The starting design was a nanobody modelled against a C-type lectin from Ascaris, with its framework face and CDR loops laid across one of the lectin's helices.

Target: MFSTVALVVCIAFFAEQIKTTSAQACPNGWFAGAPVGGNAQNAPCYLIVPGATTPGQARLFCASLSANPASNFGWPESMADMTTIDSRASGLGVRTYWLALERRSGAWVTPGGVAATFNNWRRGQPDGCCGRNVSCIVAGYRGLPGAQWDDTGCDRPPRGLDGYFCRIR

Starting nanobody: EVQLVESGGGLVQPGGSLRLSCAASGRTFSRQVAGWFRQAPGQEREFVALILLTSGRTDYSDSAKGRFTISRDNAKNTVYLQMNSLKPEDTGVYFCAAVRILRRPEFYWGQGTQVTVSS

Structure prediction before any mutation:
Amino acid sequence: MFSTVALVVCIAFFAEQIKTTSAQACPNGWFAGAPVGGNAQNAPCYLIVPGATTPGQARLFCASLSANPASNFGWPESMADMTTIDSRASGLGVRTYWLALERRSGAWVTPGGVAATFNNWRRGQPDGCCGRNVSCIVAGYRGLPGAQWDDTGCDRPPRGLDGYFCRIR
Amino acid sequence: EVQLVESGGGLVQPGGSLRLSCAASGRTFSRQVAGWFRQAPGQEREFVALILLTSGRTDYSDSAKGRFTISRDNAKNTVYLQMNSLKPEDTGVYFCAAVRILRRPEFYWGQGTQVTVSS
């Protein structure tokens, strides 16, 4: 049995839920990534940054862009996310670019130290090849399609590196 | 031109503390981000900490969280890294870095200061 008071409370509760699940706007110049769990409120915001750098420089620059909400050097969390980032990067001529994931104790971790669960490794990668301790990731290796990942050293941009991206949320 | 000069490195026993300083000449610290990186022998330079100089927002590597604190004194154009509970794996050359944002980011590095943690 529903009283008039109970019905009004249910309607108000649903209205509040609808308002709190509204999409969060990305800052001007940033674009939304793939919604987490189908909820646009949970989608990260990304910004493509052209120009060869090191990951350390990318981390400093991305942090400089916003304090609240905090911006960071970016990583994708799903293939939908990866595809969205790659499409926008390609539109700016950024085909090979850094990800913020770095190797720590056998795991690939975000800037916050959280182990990544998503990957898009190129077949046969990571292989630890080709010089010093390889602890960093590029997507779109050699401009190949599919935004596939390759591990590489962190001390200098690999040949053909076009940029990186920043992330909020 | 912007120059960054680190100081405060040295030899310390495990469990000890050390405070690094990074003094800037020029305008690097008025509008930008500064940070600390370190490099052990045979290793790549790795991120340690950063601070946004206007807001004071900080961020830390996983290895630094809970043990290191980055701070700033904007009046002195100086950034600090307080390092506590030092471990042998913290040994390395510590570099100050900064970004100045103009038409594009300009990156500046100090010469580094040696930190050695051993018995």

Residues are numbered sequentially along each chain, not by an antibody scheme. Target L60, on that helix, was surrounded by binder V33, F37, L50 and V99, while P105 and F107 of CDR3 covered target F61. CDR2 lay over target A63, A67 and A70, and its D59 formed a salt bridge with target R59. All structures and effects on binding here were computed, and none has been tested by experiment.

The first round made Q32→N in CDR1 and came out level by the score, so the start remained the running best. Neither amide held a steady contact with the target, which probably explains why losing a methylene mattered so little. A new hydrogen bond from the binder's G42 backbone to target R132 brought no evident benefit.

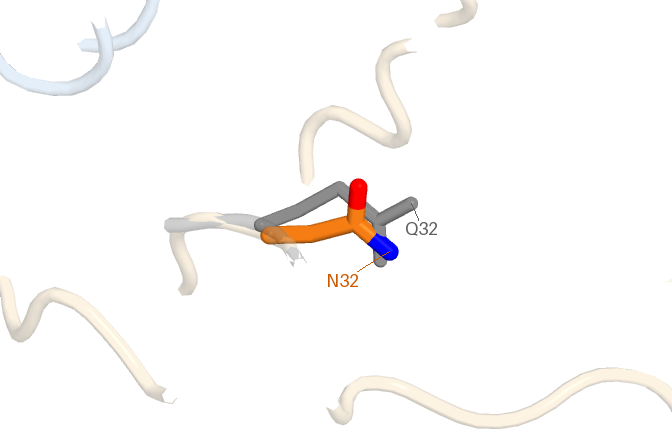
Q32→N, with the old side chain gray and the new one orange; target residues, blue in the close-ups, are too distant to appear here. Each close-up shows one of several predicted models, with close polar atoms joined by dashes; the text goes by what most predictions agree on, which may be fewer bonds.

Round two combined V33→N, D59→Y and I101→Q and was far inferior by the score. The variant could not be placed reliably, leaving only the old contacts to reason from. Binder V33 had rested against target L60 and S64, whereas I101 had only grazed S64. A polar amide beside leucine, or removal of the charge paired with target R59, could each have been costly.

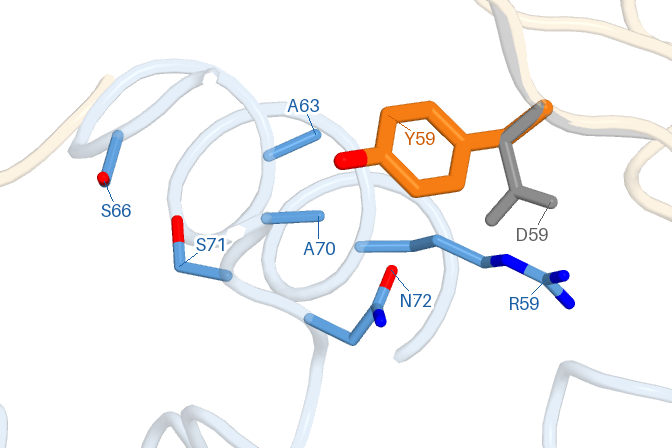
D59→Y, overlaid on the earlier pose, with target R59, A63 and N72.

R57→K, D59→S and I101→V, in round three, also proved far inferior and gave no dependable pose. Binder R57 had lain along target A67 and A70. Lysine kept its charge without the broad guanidinium group, and serine could not replace the salt bridge to target R59, but the effects could not be separated.

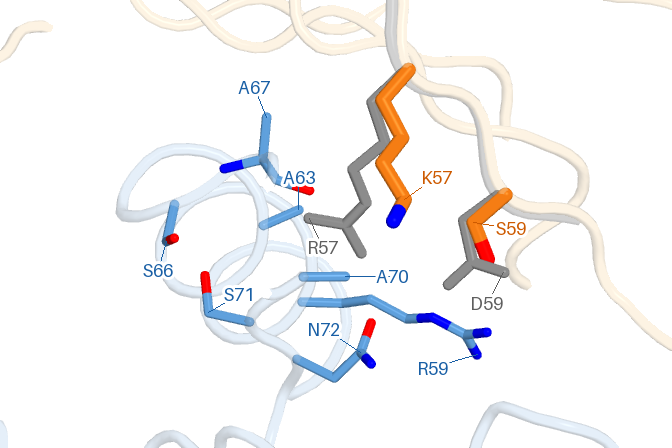
R57→K and D59→S, overlaid on the earlier pose, with target R59, A67 and A70.

Round four introduced A34→L, G35→W and V99→Y, and the score rated it far inferior. All three positions had been near target L60, with V99 packed against it and the other two just in reach. No convincing pose emerged, perhaps because three larger side chains left that leucine no room.

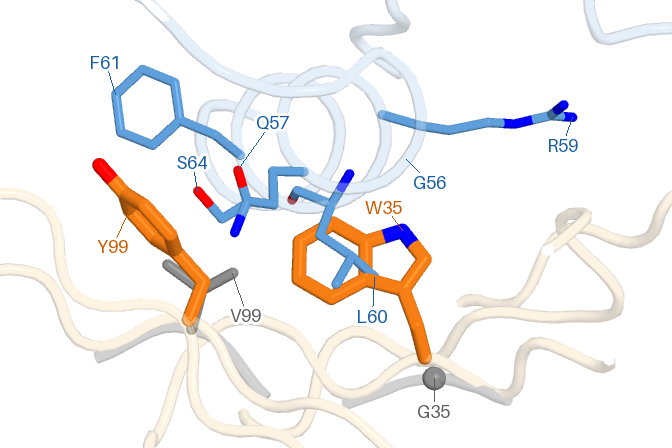
V99→Y and G35→W, overlaid on the earlier pose, around target L60 and F61.

In round five, R57→V, D59→A and F107→L gave a far inferior design, again of uncertain placement. The mutations shortened the side chain lying on target A67 and A70, removed the partner of target R59, and took the aromatic ring away from target Q57 and F61. Several supports may have weakened at once.

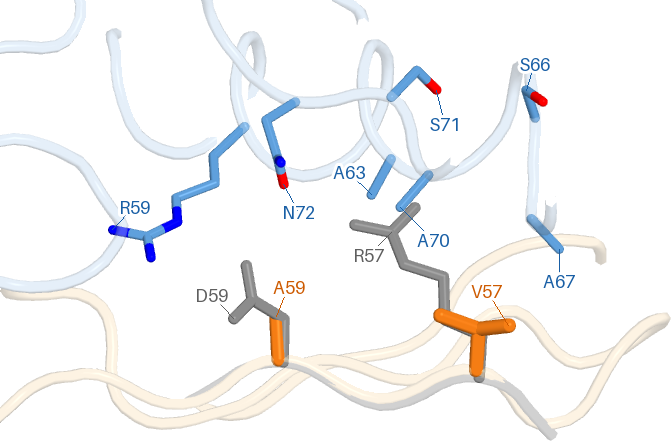
R57→V and D59→A, overlaid on the earlier pose, with target R59, A67 and A70.

Round six tried P105→G alone, which was far inferior by the score. Proline had packed against target F61, and glycine hardly reached it. Binder R57 also left target A67, although binder W109 gained contact with target Q57. In this setting, glycine plausibly cost both nonpolar cover and stiffness in CDR3.

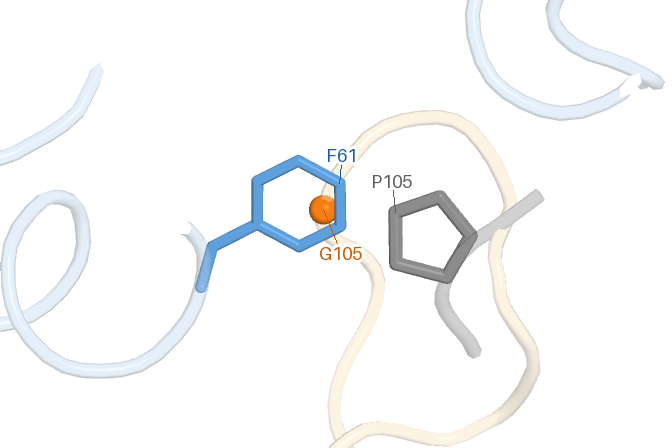
P105→G beside target F61, with the old binder overlaid on the new pose.

Round seven, with L52→V, I101→V and P105→L, was inferior to the running best. Binder V52 kept target A63 but lost A67, V101 gave up a faint contact with target S64, and L105 still covered target F61. Elsewhere, binder W109 met target Q57, while binder G42 lost its hydrogen bond to target N133 and binder R57 left A67. These changes did not single out one mutation.

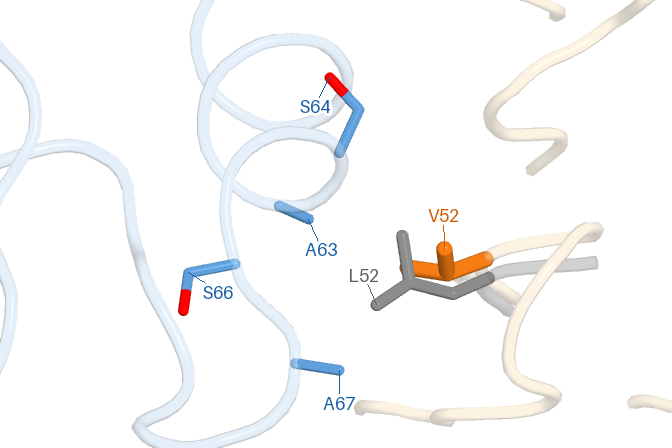
L52→V near target A63 and A67.

L50→I, R57→W and F107→Y followed in round eight, with a far inferior result. Binder Y107 kept the packing on target Q57 and F61 and added a hydrogen bond to target Y164, and binder I101 and W109 gained contacts too. However, I50 only skimmed target L60 and A63, where leucine had packed, W57 held target A70 but not A67, and the bond to target N133 disappeared. Looser packing around the β-branched isoleucine may have outweighed the gains.

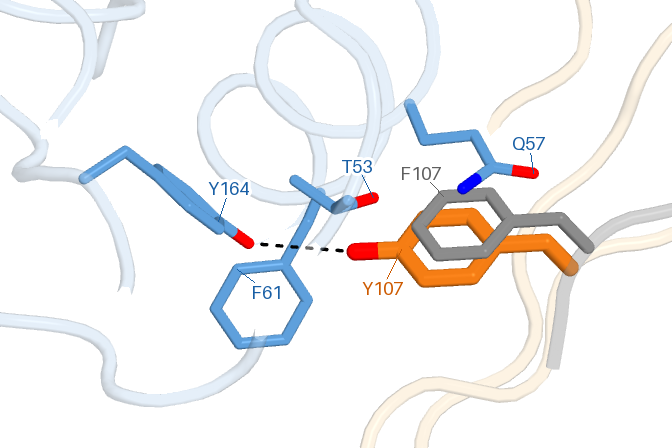
F107→Y with target Q57, F61 and Y164.

Round nine made the single mutation F107→H and was inferior by the score. Histidine packed against target Q57 and hydrogen-bonded to it, but let go of target F61. Binder V99 picked up F61 and W109 reached Q57, yet this apparently did not replace the larger, nonpolar phenyl ring.

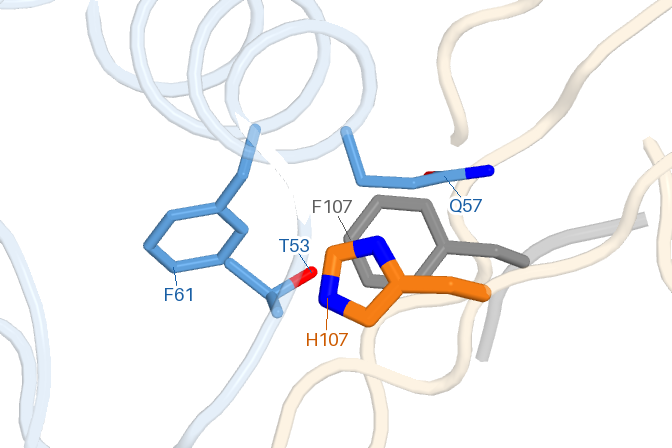
F107→H with target T53, Q57 and F61.

In round ten, L52→V by itself was superior by the score and became the running best. Valine stayed on target A63 and released A67, as binder R57 also did, and the salt bridge between binder D59 and target R59 was lost. Those losses do not explain the improvement. The result did suggest that round seven had suffered from its CDR3 mutations, alone or in combination with this one.

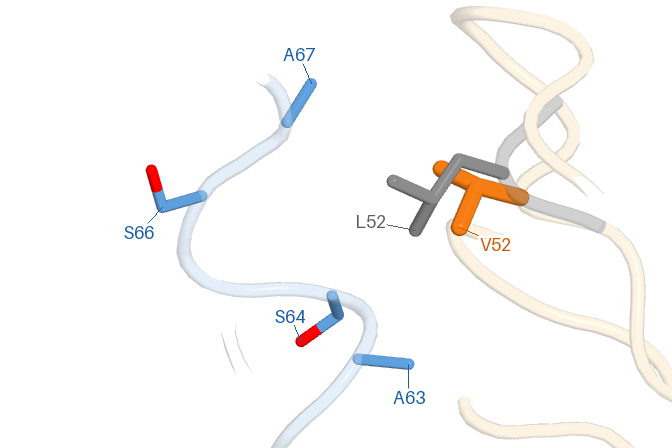
L52→V with target A63, S64, S66 and A67.

Round eleven added L50→F, A97→P and F107→L to the V52 design and was far inferior, with no trustworthy pose. Binder L50 had fitted against target L60 and A63, and A97 had lain at the edge of L60. Crowding by phenylalanine, backbone strain from proline and loss of the ring at binder position 107 were all possible causes.

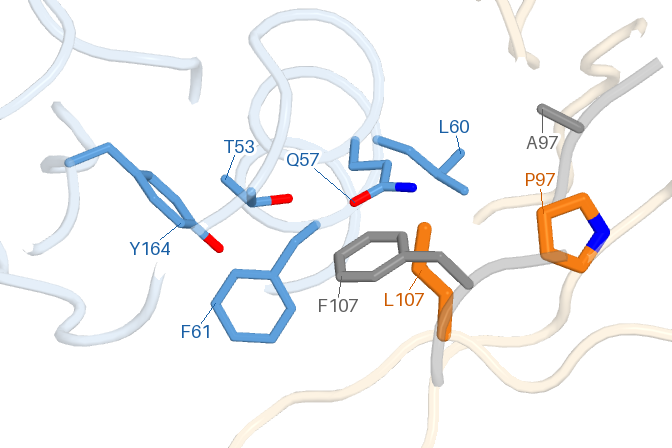
F107→L and A97→P with target Q57, L60 and F61.

G35→W alone, in round twelve, was likewise far inferior by the score. Glycine had just brushed target L60, and the tryptophan variant could not be positioned with confidence. The space over this glycine probably had to stay open for the helix, so this mutation could have sufficed to spoil round four.

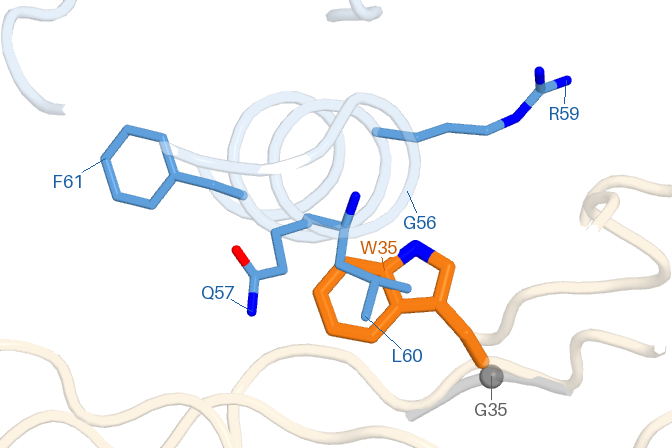
G35→W, overlaid on the earlier pose, with target G56, Q57 and L60.

Round thirteen brought V33→T, R57→Y and F107→S, and the variant was far inferior. Binder T33 hydrogen-bonded to the backbone of target L60 but lost S64, while S107 bonded to target Q57 but lost F61. In the running best, binder R57 had been hydrogen-bonding to target N72 and the S71 backbone, whereas tyrosine merely packed on target A67 and A70. The salt bridge returned and binder V99 reached F61, but the gains seemingly could not offset the loss of the phenyl ring and arginine's bonds.

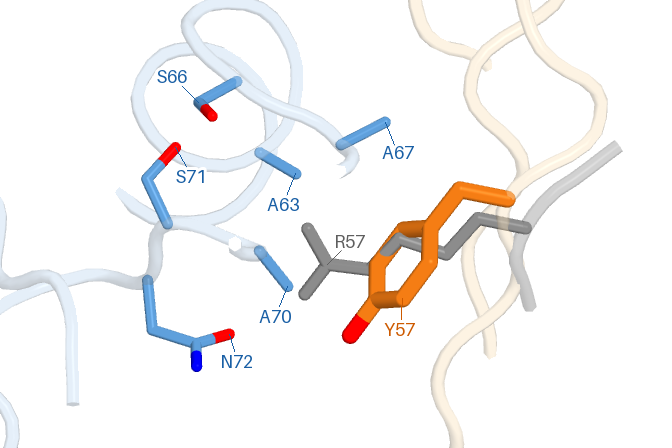
R57→Y with target A67, A70, S71 and N72.

Round fourteen combined V33→A, V99→P and P105→G, which was superior by the score and carried forward as the running best. Where binder V99 had packed on target L60 alone, P99 spanned L60, F61 and S64. Binder A33 kept only S64, and G105 lightly touched target F61 and Y164. The pose shifted, bringing binder F37 onto target Q57 and F47 onto target G56, while binder E44 traded target N133, G153 and C154 for R156. Proline's cover of F61 from position 99 may have made it dispensable at 105, unlike in round six, though no single mutation can be credited.

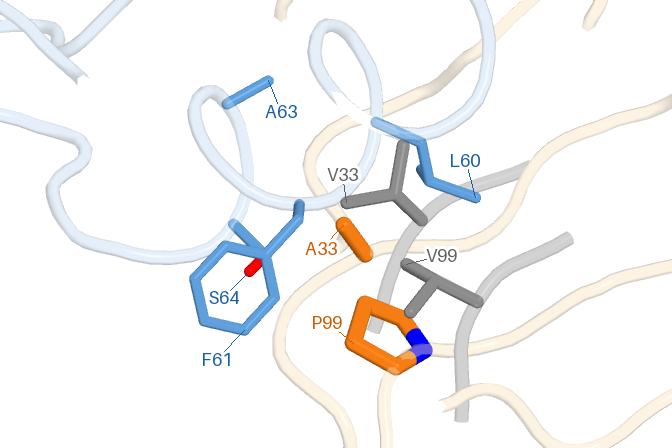
V99→P and V33→A with target L60, F61 and S64.

F107→H was repeated on this background in round fifteen and was inferior by the score. Phenylalanine had been contacting target Q57, L60 and F61. Histidine kept the first two and bonded to the Q57 backbone, but again lost F61, strengthening the inference that this aromatic contact mattered more than an added hydrogen bond.

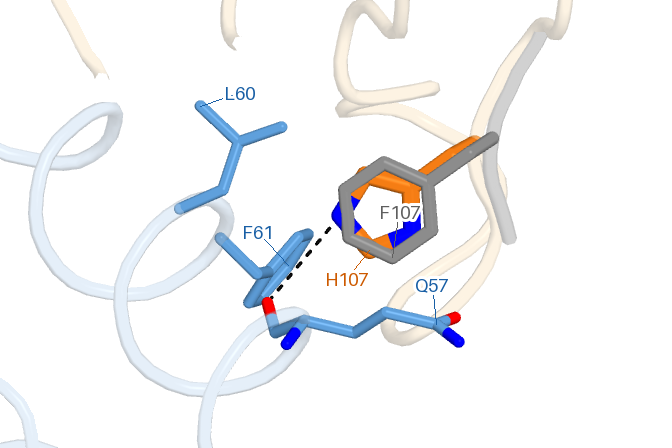
F107→H with target Q57, L60 and F61.

Round sixteen joined L53→A and R104→P to F107→H, and was also inferior to the running best. Binder position 53 had no stable target contact either way. Binder R104 had lain across target L47 and F61, and proline retained only F61. Histidine behaved as in the previous round and might account for the decline by itself.

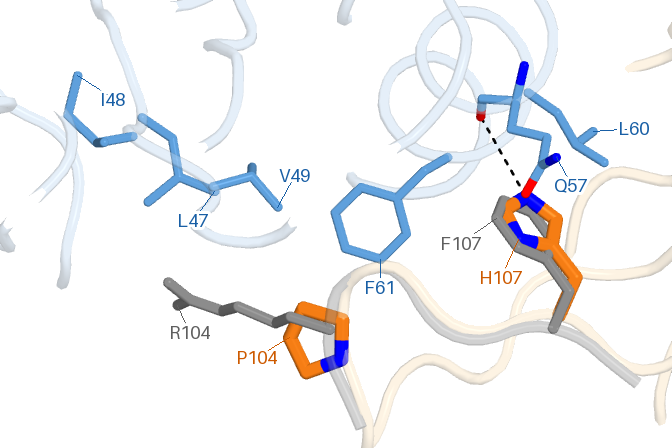
F107→H and R104→P with target L47, Q57, L60 and F61.

The overall best was the design from round fourteen, carrying V33→A, L52→V, V99→P and P105→G. It was far superior to the start by the score, and its interface was predicted with confidence.

Final design: EVQLVESGGGLVQPGGSLRLSCAASGRTFSRQAAGWFRQAPGQEREFVALIVLTSGRTDYSDSAKGRFTISRDNAKNTVYLQMNSLKPEDTGVYFCAAPRILRRGEFYWGQGTQVTVSS

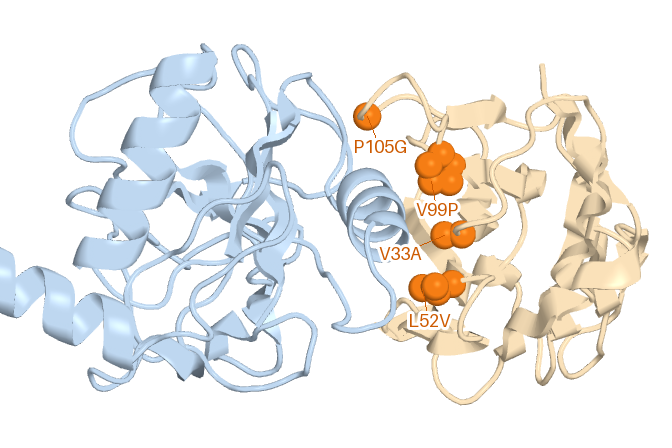
The whole final complex, with the target pale blue, the binder pale orange and the side chains that differ from the start as orange spheres.

The predictions favored a close nonpolar fit around target L60 and F61, supplied by binder F37, L50, P99 and F107, with F47 and the small A33 and V52 along the same helix and binder R104 reaching target L47 and F61. The single mutations gave the clearest preferences: glycine over tryptophan at 35, valine over leucine at 52, and phenylalanine over histidine at 107. At the polar rim, the final model had binder R57 hydrogen-bonded to target S71 and N72, and binder D59 and D62 paired with target R59 and R104, although none of these was tested in isolation. The predictions disfavored extra bulk near target L60, and hydrogen bonds gained at the expense of packing on target F61. Glycine at binder position 105 was favored only in a combination that covered that ring from another position.